Our target is a Peptidase A2 domain-containing protein from the Terrabacteria group.

Here is its sequence: MGVFNWPIRLESMDGQQSLEIEALVDTGASYTVVPTRLLSDLGVSPMDKIGLVLADGRPVEYNIGEARATIDGRSIPTLVVFGDDNARALLGAYTLEGLRLAVDPTHGRLIPAPHAWA

And here is the starting minibinder: DRFDFRRPPSFDVPDGFWQLVRLRRRDGDRDRYRYIAYYVDRRGRVHVYRSAEPFRRAELRPR

Co-folded model of the target and the binder:
């Protein structure tokens, strides 16, 4: 089982705005990606750039910012990529690891993940 | 028949996909909500619909 939608809340770091959306859970994505227009509506500002390599090998730069992600009552600041406006909102591995959540691909859901090693 | 914006859905349709969003802004001691329906068609074109109230299902498809 692969990709499934899951509800998330993103908040601006000052707490003045939040948005609720179902993001696509895709363990092949390192970063959480949100359409730029939605991040602008949330009031997130670009803070840096990141180089990514597309599937065809082309390098591209995307803006990144910071938002607070909340999933199932767990919350963490996370980097968000300013995605193309036609992209799906994606929930990436860095955000999942920070929330200590893992994918249950058999049932298409997020489940708690322990930190295994100290 | 309105969407439940406590969990605004994202879903596929034959001609593209929708991402429904609830936006909250703090306004003094209360919250203001706005609703966004974000549609991407098969050609990658983006259509954005905004509302002060939750969308009805009939509003999000052609008649």
């Amino acid at each position: 089982m692969g990709v499934f939608n899951w509800p998330i809340r993103l908040e601006s770091m000052d707490g003045q705005q939040s948005l609720e959306i179902e993001a696509l859970v895709d363990t092949g994505a390192s970063y959480t990606v949100v359409p730029t227009r939605l991040l602008s509506d949330l009031g997130v500002s670009p803070m840096d750039k990141i180089g990514l390599v597309l599937a065809d090998g082309r390098p591209v730069e995307y803006n990144i910012g910071e938002a607070r992600a909340t999933i199932d009552g767990r919350s963490i600041p996370t980097l968000v990529v300013f995605g193309d406006d036609n992209a799906r909102a994606l929930l990436g591995a860095y955000t999942l690891e920070g929330l200590r959540l893992a994918v249950d691909p058999t049932h298409g859901r997020l489940i708690p993940a322990p930190h295994a090693w100290a | 028949d309105r969407f439940d914006f406590r969990r605004p859905p994202s879903f596929d349709v034959p001609d593209g996909f929708w991402q429904l969003v609830r936006l909250r802004r703090r306004d003094g001691d209360r919250d203001r909500y706005r609703y966004i329906a974000y549609y991407v068609d098969r050609r990658g074109r983006v259509h954005v619909y905004r509302s002060a109230e939750p969308f009805r299902r009939a509003e999000l498809r052609p008649r």

Every structure and outcome you will meet is a model's prediction, not an experimental measurement.

We begin with Q19F, and for this candidate the interface is predicted to bind far worse. The binder's Gln19 rests against target Ile21 and Arg88 and hydrogen-bonds to the backbone of Ala87 and Ala89. With phenylalanine, the binder cannot be placed reliably. A bulky ring unable to make those bonds probably suits this spot poorly. The starting design remains the current lead.

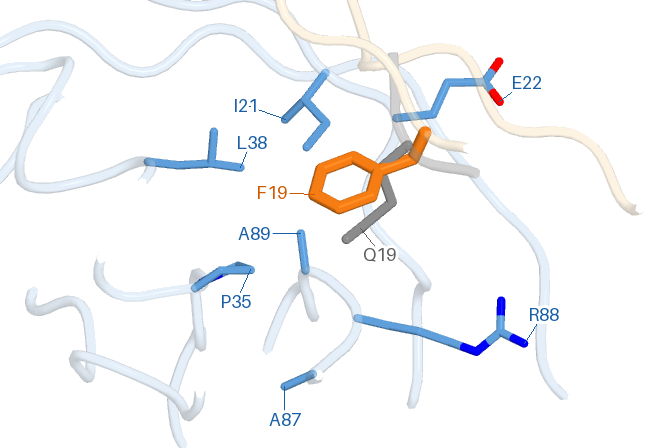
Q19F is laid onto the earlier design's pose, with the old side chain gray, the new one orange, and target residues, including Ile21, Ala87, Arg88 and Ala89, blue. Each close-up shows one of several predicted models, with close polar atoms joined by dashes; the text follows the consensus of the predictions, so the two can differ.

There is reason to expect that R7K makes binding neither stronger nor weaker. Arg7, in a binder loop, leans on target Pro7, whereas lysine finds no lasting partner, and hydrogen bonds from binder Ser10 and Gln19 rearrange. The Pro7 contact looks dispensable, and the current lead stands.

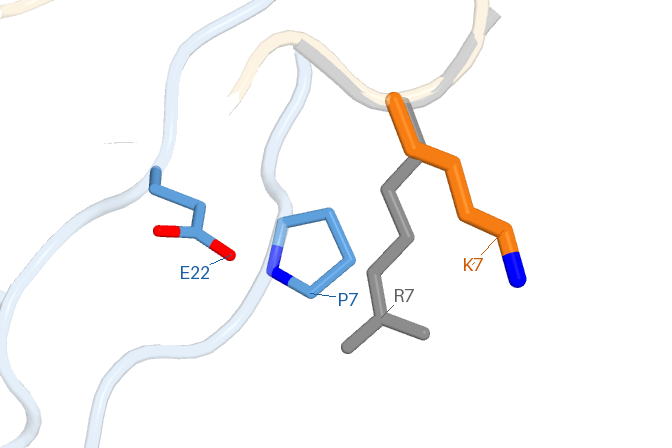
Here is R7K with target Pro7 and Glu22.

Introduce R7I and V40N together, and what you get is no shift in predicted binding. Binder Ile7 gives up target Pro7 and only grazes Glu22. On the binder's third strand, Asn40 keeps valine's contact with target Asn86 and adds a hydrogen bond to its backbone. Gains and losses may cancel, or may all be small. Neither mutation is kept.

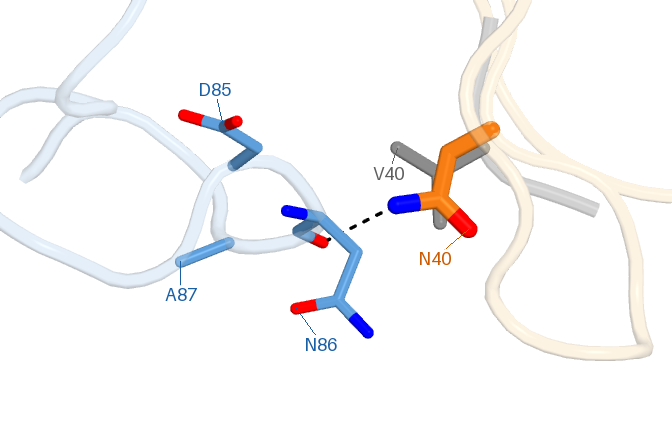
V40N appears beside target Asp85, Asn86 and Ala87.

Consider S10K with R24H, a pair that tends to worsen modelled binding. In the current lead, binder Ser10, on the first strand, makes backbone hydrogen bonds with target Asn5 and Glu22, and binder Arg24, on the second, pairs with target Ser18. The candidate has no dependable placement, so we cannot tell which mutation is responsible, and both are dropped.

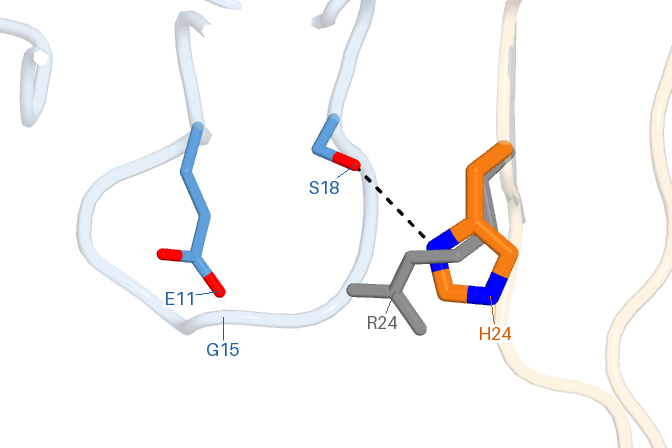
R24H is shown with target Glu11, Gly15 and Ser18.

As a variant of the current lead, D12E with V21E is predicted to be an equally effective binder. Binder Glu12 preserves aspartate's salt bridge to target Arg88. Binder Val21 sits against target Leu19, Ile21 and Leu38; glutamate keeps the first two but comes close to the like-charged Asp41. New hydrogen bonds elsewhere, including one from binder Tyr38 to that aspartate, may compensate. The current lead is unchanged.

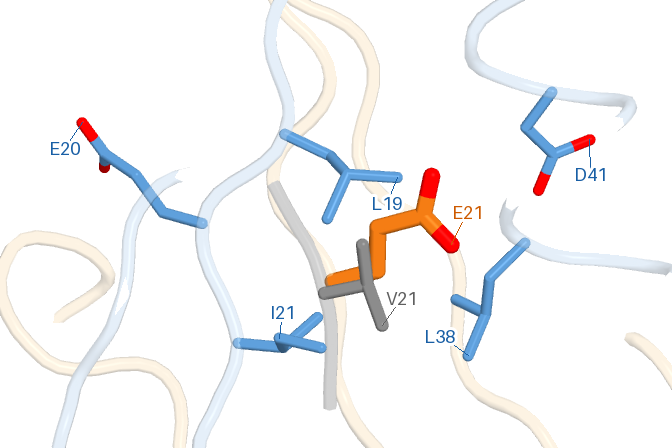
V21E sits among target Leu19, Ile21, Leu38 and Asp41.

With R34E, the binder's computed affinity rises. Neither residue at this third-strand position holds on to the target. Elsewhere, binder Gln19 trades a backbone partner, target Ala87, for Glu22 and leaves Arg88, but the contacts do not explain the gain. This candidate becomes the current lead.

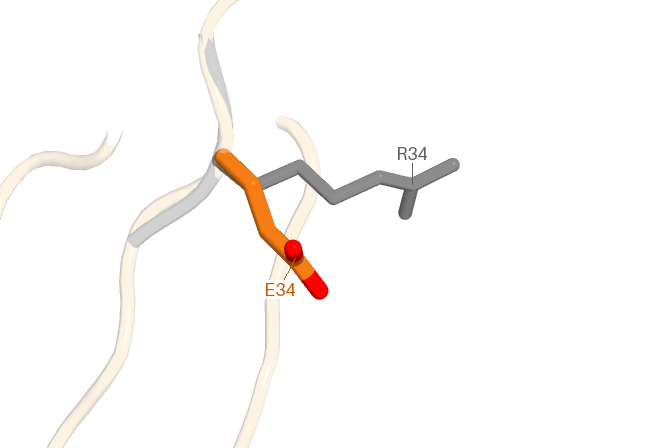
R34E is shown with no target residue near enough to draw.

For the candidate carrying F17W and Y38T, the modelled interface binds better. On the binder's second strand, Phe17 lies against target Arg88, and the larger tryptophan covers Ala87 as well. Binder Tyr38 touches target Arg37 and Leu38 and hydrogen-bonds to Asp41, all of which threonine gives up. The broader ring is a plausible source of the gain, though the mutations arrive together. Both are carried forward.

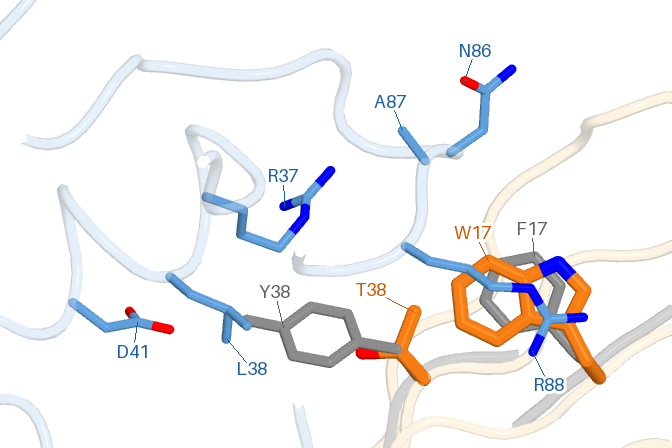
F17W and Y38T appear with target Arg37, Leu38, Asp41, Ala87 and Arg88.

We can expect W17I to make binding weaker. Binder Ile17 still meets target Arg88 but no longer reaches Ala87, and binder Gln19 loses its bond to the backbone of target Glu22. New contacts between binder Thr38 and target Arg37 do not make up the difference. This suggests that the target loop prefers a broad aromatic face, and we keep tryptophan.

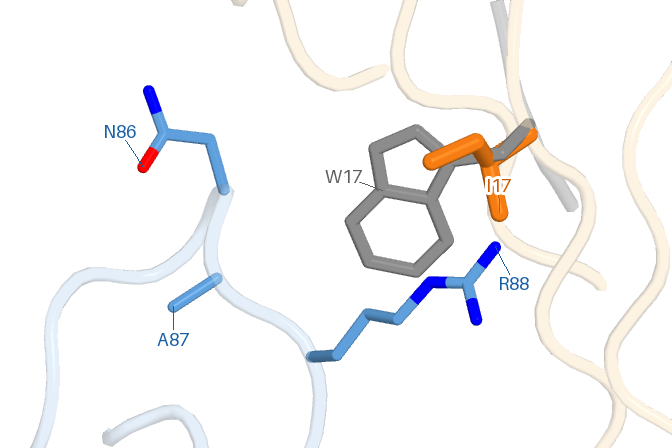
Here is W17I beside target Asn86, Ala87 and Arg88.

Introduce R6Y and R50L, and you get a decline in predicted binding. Binder Arg6, in a loop, only brushes target Glu20, and tyrosine makes no lasting contact. On the binder's fourth strand, Arg50 forms a salt bridge with target Asp41 that leucine cannot, and binder Leu23 also parts from Asp41. The lost charge pair is the likelier cause, though it is not tested alone. Neither mutation stays.

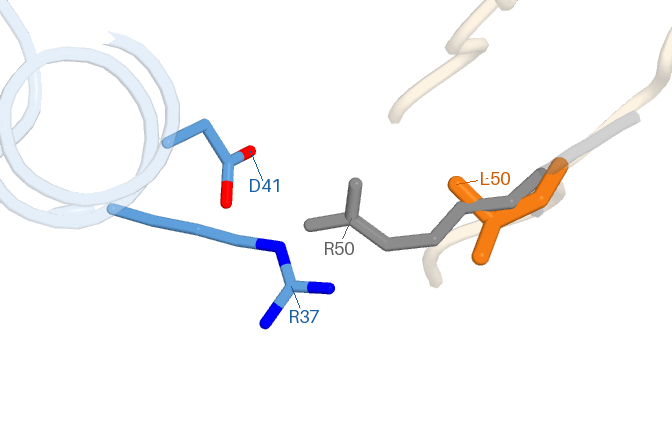
R50L is shown with target Arg37 and Asp41.

Consider I36M, on the binder's third strand, which tends to worsen computed binding. Both side chains merely skim target Leu38 and Asp41, while binder Leu23 loses target Asp41 and binder Thr38 gains target Arg37. Perhaps branched isoleucine supports the strand better, but the contacts give no clear answer. Isoleucine stays.

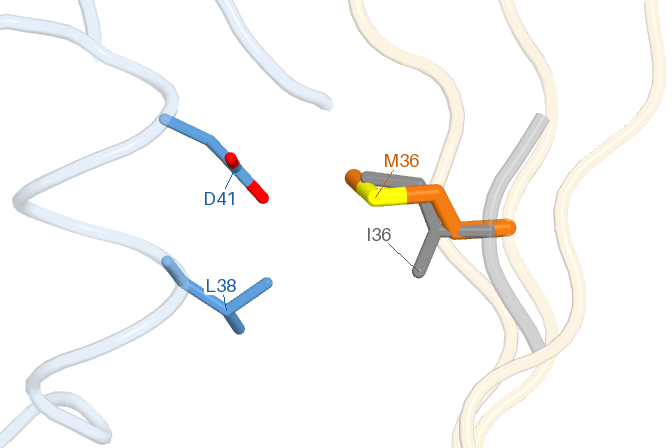
I36M appears next to target Leu38 and Asp41.

As a variant of the current lead, L20R is predicted to be a weaker binder. Leu20, on the binder's second strand, grazes target Glu20 and Ile21, and arginine grazes only Glu20. The larger change is elsewhere: binder Arg7 and Pro8 let go of the target as Phe3 and Pro9 move in. Leucine may help position that loop, and it is retained.

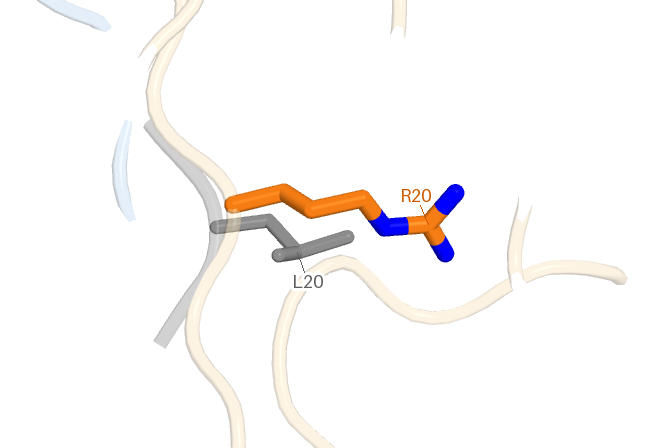
L20R is shown without target residues, as none is close enough.

With D12N, the expected affinity stays where it was. The salt bridge from binder Asp12 to target Arg88 becomes a hydrogen bond, and binder Arg7 slips off target Pro7. Since glutamate was also tolerated, a polar partner for Arg88 seems sufficient, charged or not. The current lead keeps aspartate.

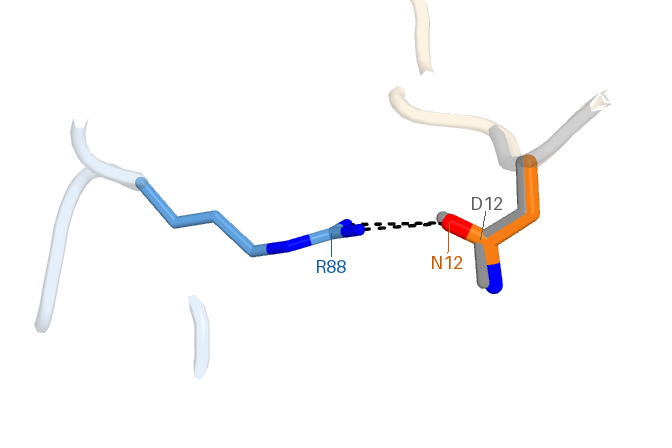
Here is D12N with target Arg88.

For the R7A candidate, the modelled interface binds no differently. Alanine loses the contact with target Pro7, and no other contact changes. That agrees with lysine and isoleucine here: this binder side chain appears to contribute little. We stay with the current lead.

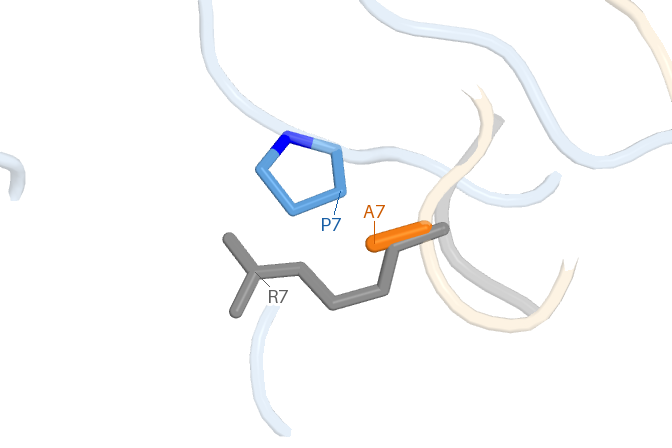
R7A is shown with target Pro7.

There is reason to expect that V40E weakens binding. Glutamate still lies against target Asn86, as valine does, but the backbone of binder Gly44 loses its hydrogen bond to that residue. Asparagine was tolerated here alongside R7I, so the trouble is probably glutamate's charge or length more than polarity itself. Valine stays.

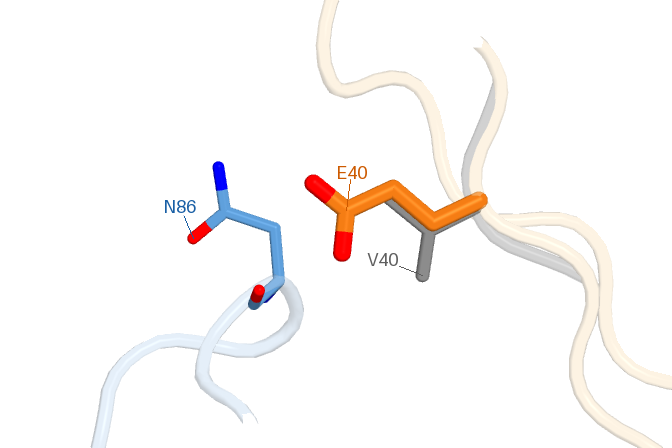
V40E appears beside target Asn86.

Introduce F5W, and what you get is an improvement in predicted binding. Neither ring in this binder loop makes a persistent contact with the target. The only new interaction is a hydrogen bond from binder Thr38 to target Arg37, which also appeared in weaker candidates, so the reason remains unclear. This candidate is now the current lead.

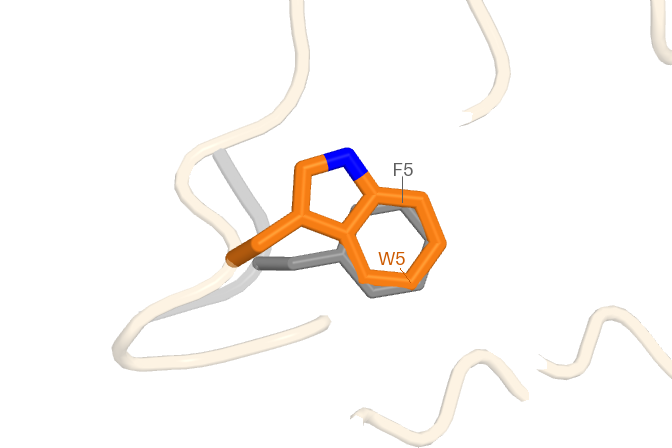
F5W is shown with no target residue close enough to include.

Consider R26P, which tends to leave modelled binding alone. Arg26, on the binder's second strand, pairs backbone to backbone with target Gln16. Proline, which has no amide hydrogen, still rests on Gln16, but the hydrogen bond is gone. This end of the pairing seems forgiving, and the current lead stands.

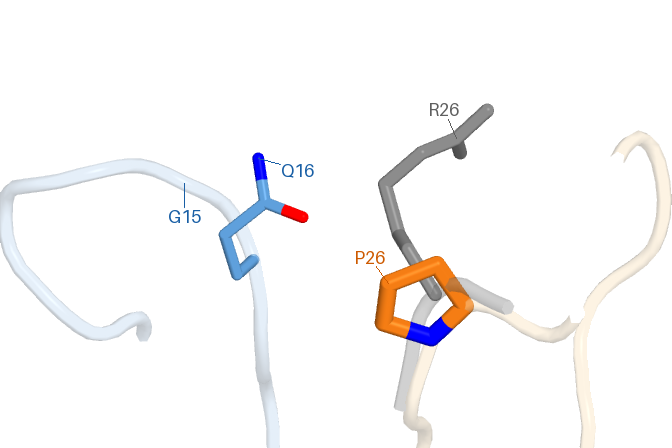
Here is R26P with target Gly15 and Gln16.

Set against the current lead, P8N is a weaker binder by prediction. Pro8, in the binder's loop, nestles against target Glu20, and asparagine does not. Binder Arg7 also leaves target Pro7, and binder Gln19 and Arg25 lose their bonds to the target backbone at Glu22 and Asp41. Proline's rigidity may hold this arrangement together, and the mutation is dropped.

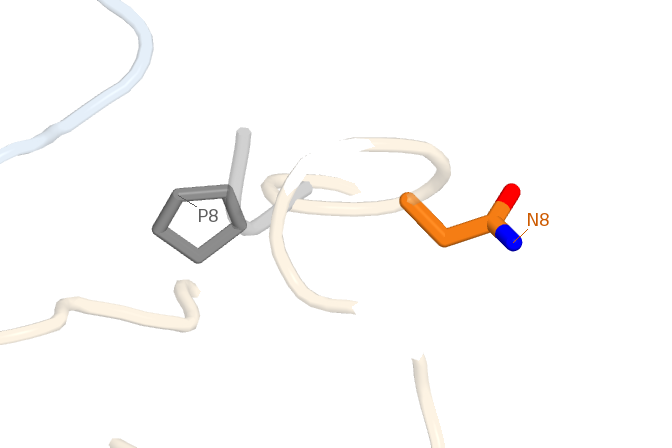
P8N is shown with the old binder laid onto the new pose and no target residue near enough to draw.

With P8R, the computed affinity falls. Arginine likewise fails to hold target Glu20, and the same contacts from binder Arg7, Gln19 and Arg25 disappear, although binder Pro9 and Ser10 gain contacts with target Glu22. Such similar losses from different side chains point to the missing proline, which we keep.

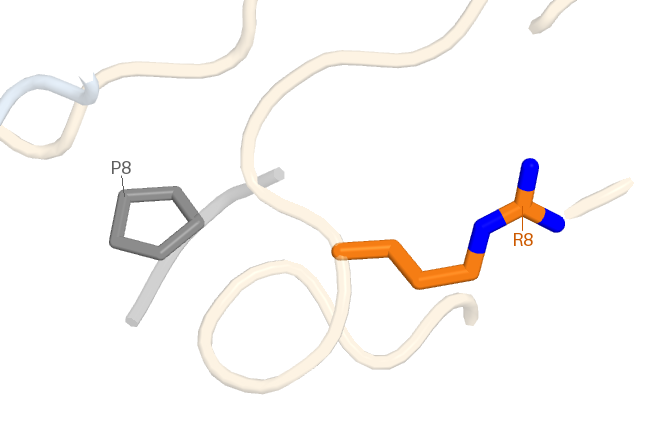
P8R is shown with the old binder overlaid on the new pose and no target residue within drawing range.

The best design overall carries F5W, F17W, R34E and Y38T, and it is predicted to bind far better than the start, with a confidently modelled interface.

Here is its sequence: DRFDWRRPPSFDVPDGWWQLVRLRRRDGDRDRYEYIATYVDRRGRVHVYRSAEPFRRAELRPR

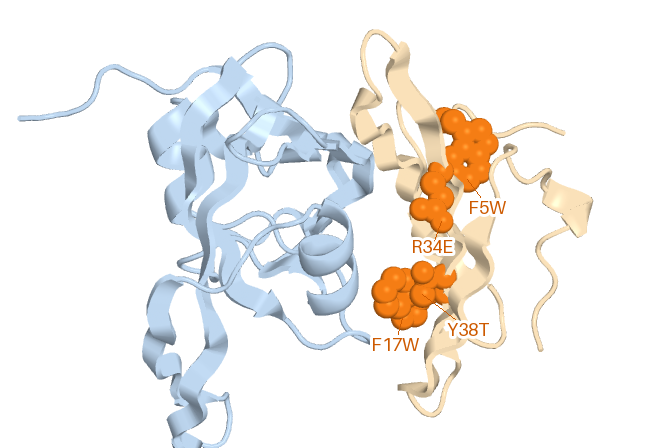
The whole final complex has the target in pale blue, the binder in pale orange, and side chains that differ from the start as orange spheres.

So what does this target want? The predictions favor a binder strand that pairs with the target's backbone, through binder Arg22 and Arg24 opposite target Glu20 and Ser18. Along that strand, binder Val21 and Leu23 cover a hydrophobic patch around target Leu19, though glutamate at 21 is tolerated alongside D12E. The clearest side-chain preferences in the binder are a hydrogen-bonding glutamine at 19, a large aromatic at 17 against target Ala87 and Arg88, and proline at 8.

They also favor a polar residue at binder position 12 for target Arg88, a compact, uncharged one at 40 beside target Asn86, and probably a positive one at 50 for target Asp41. Binder Trp5 and Glu34 help without steady contact, while Thr38 is never tested alone, and positions 7 and 26 accept the changes tried.

The predictions argue against phenylalanine at binder position 19, isoleucine at 17, glutamate at 40, replacing Pro8, and the pairs S10K with R24H and R6Y with R50L. They also disfavor L20R and I36M, so even residues that hardly meet this target deserve care.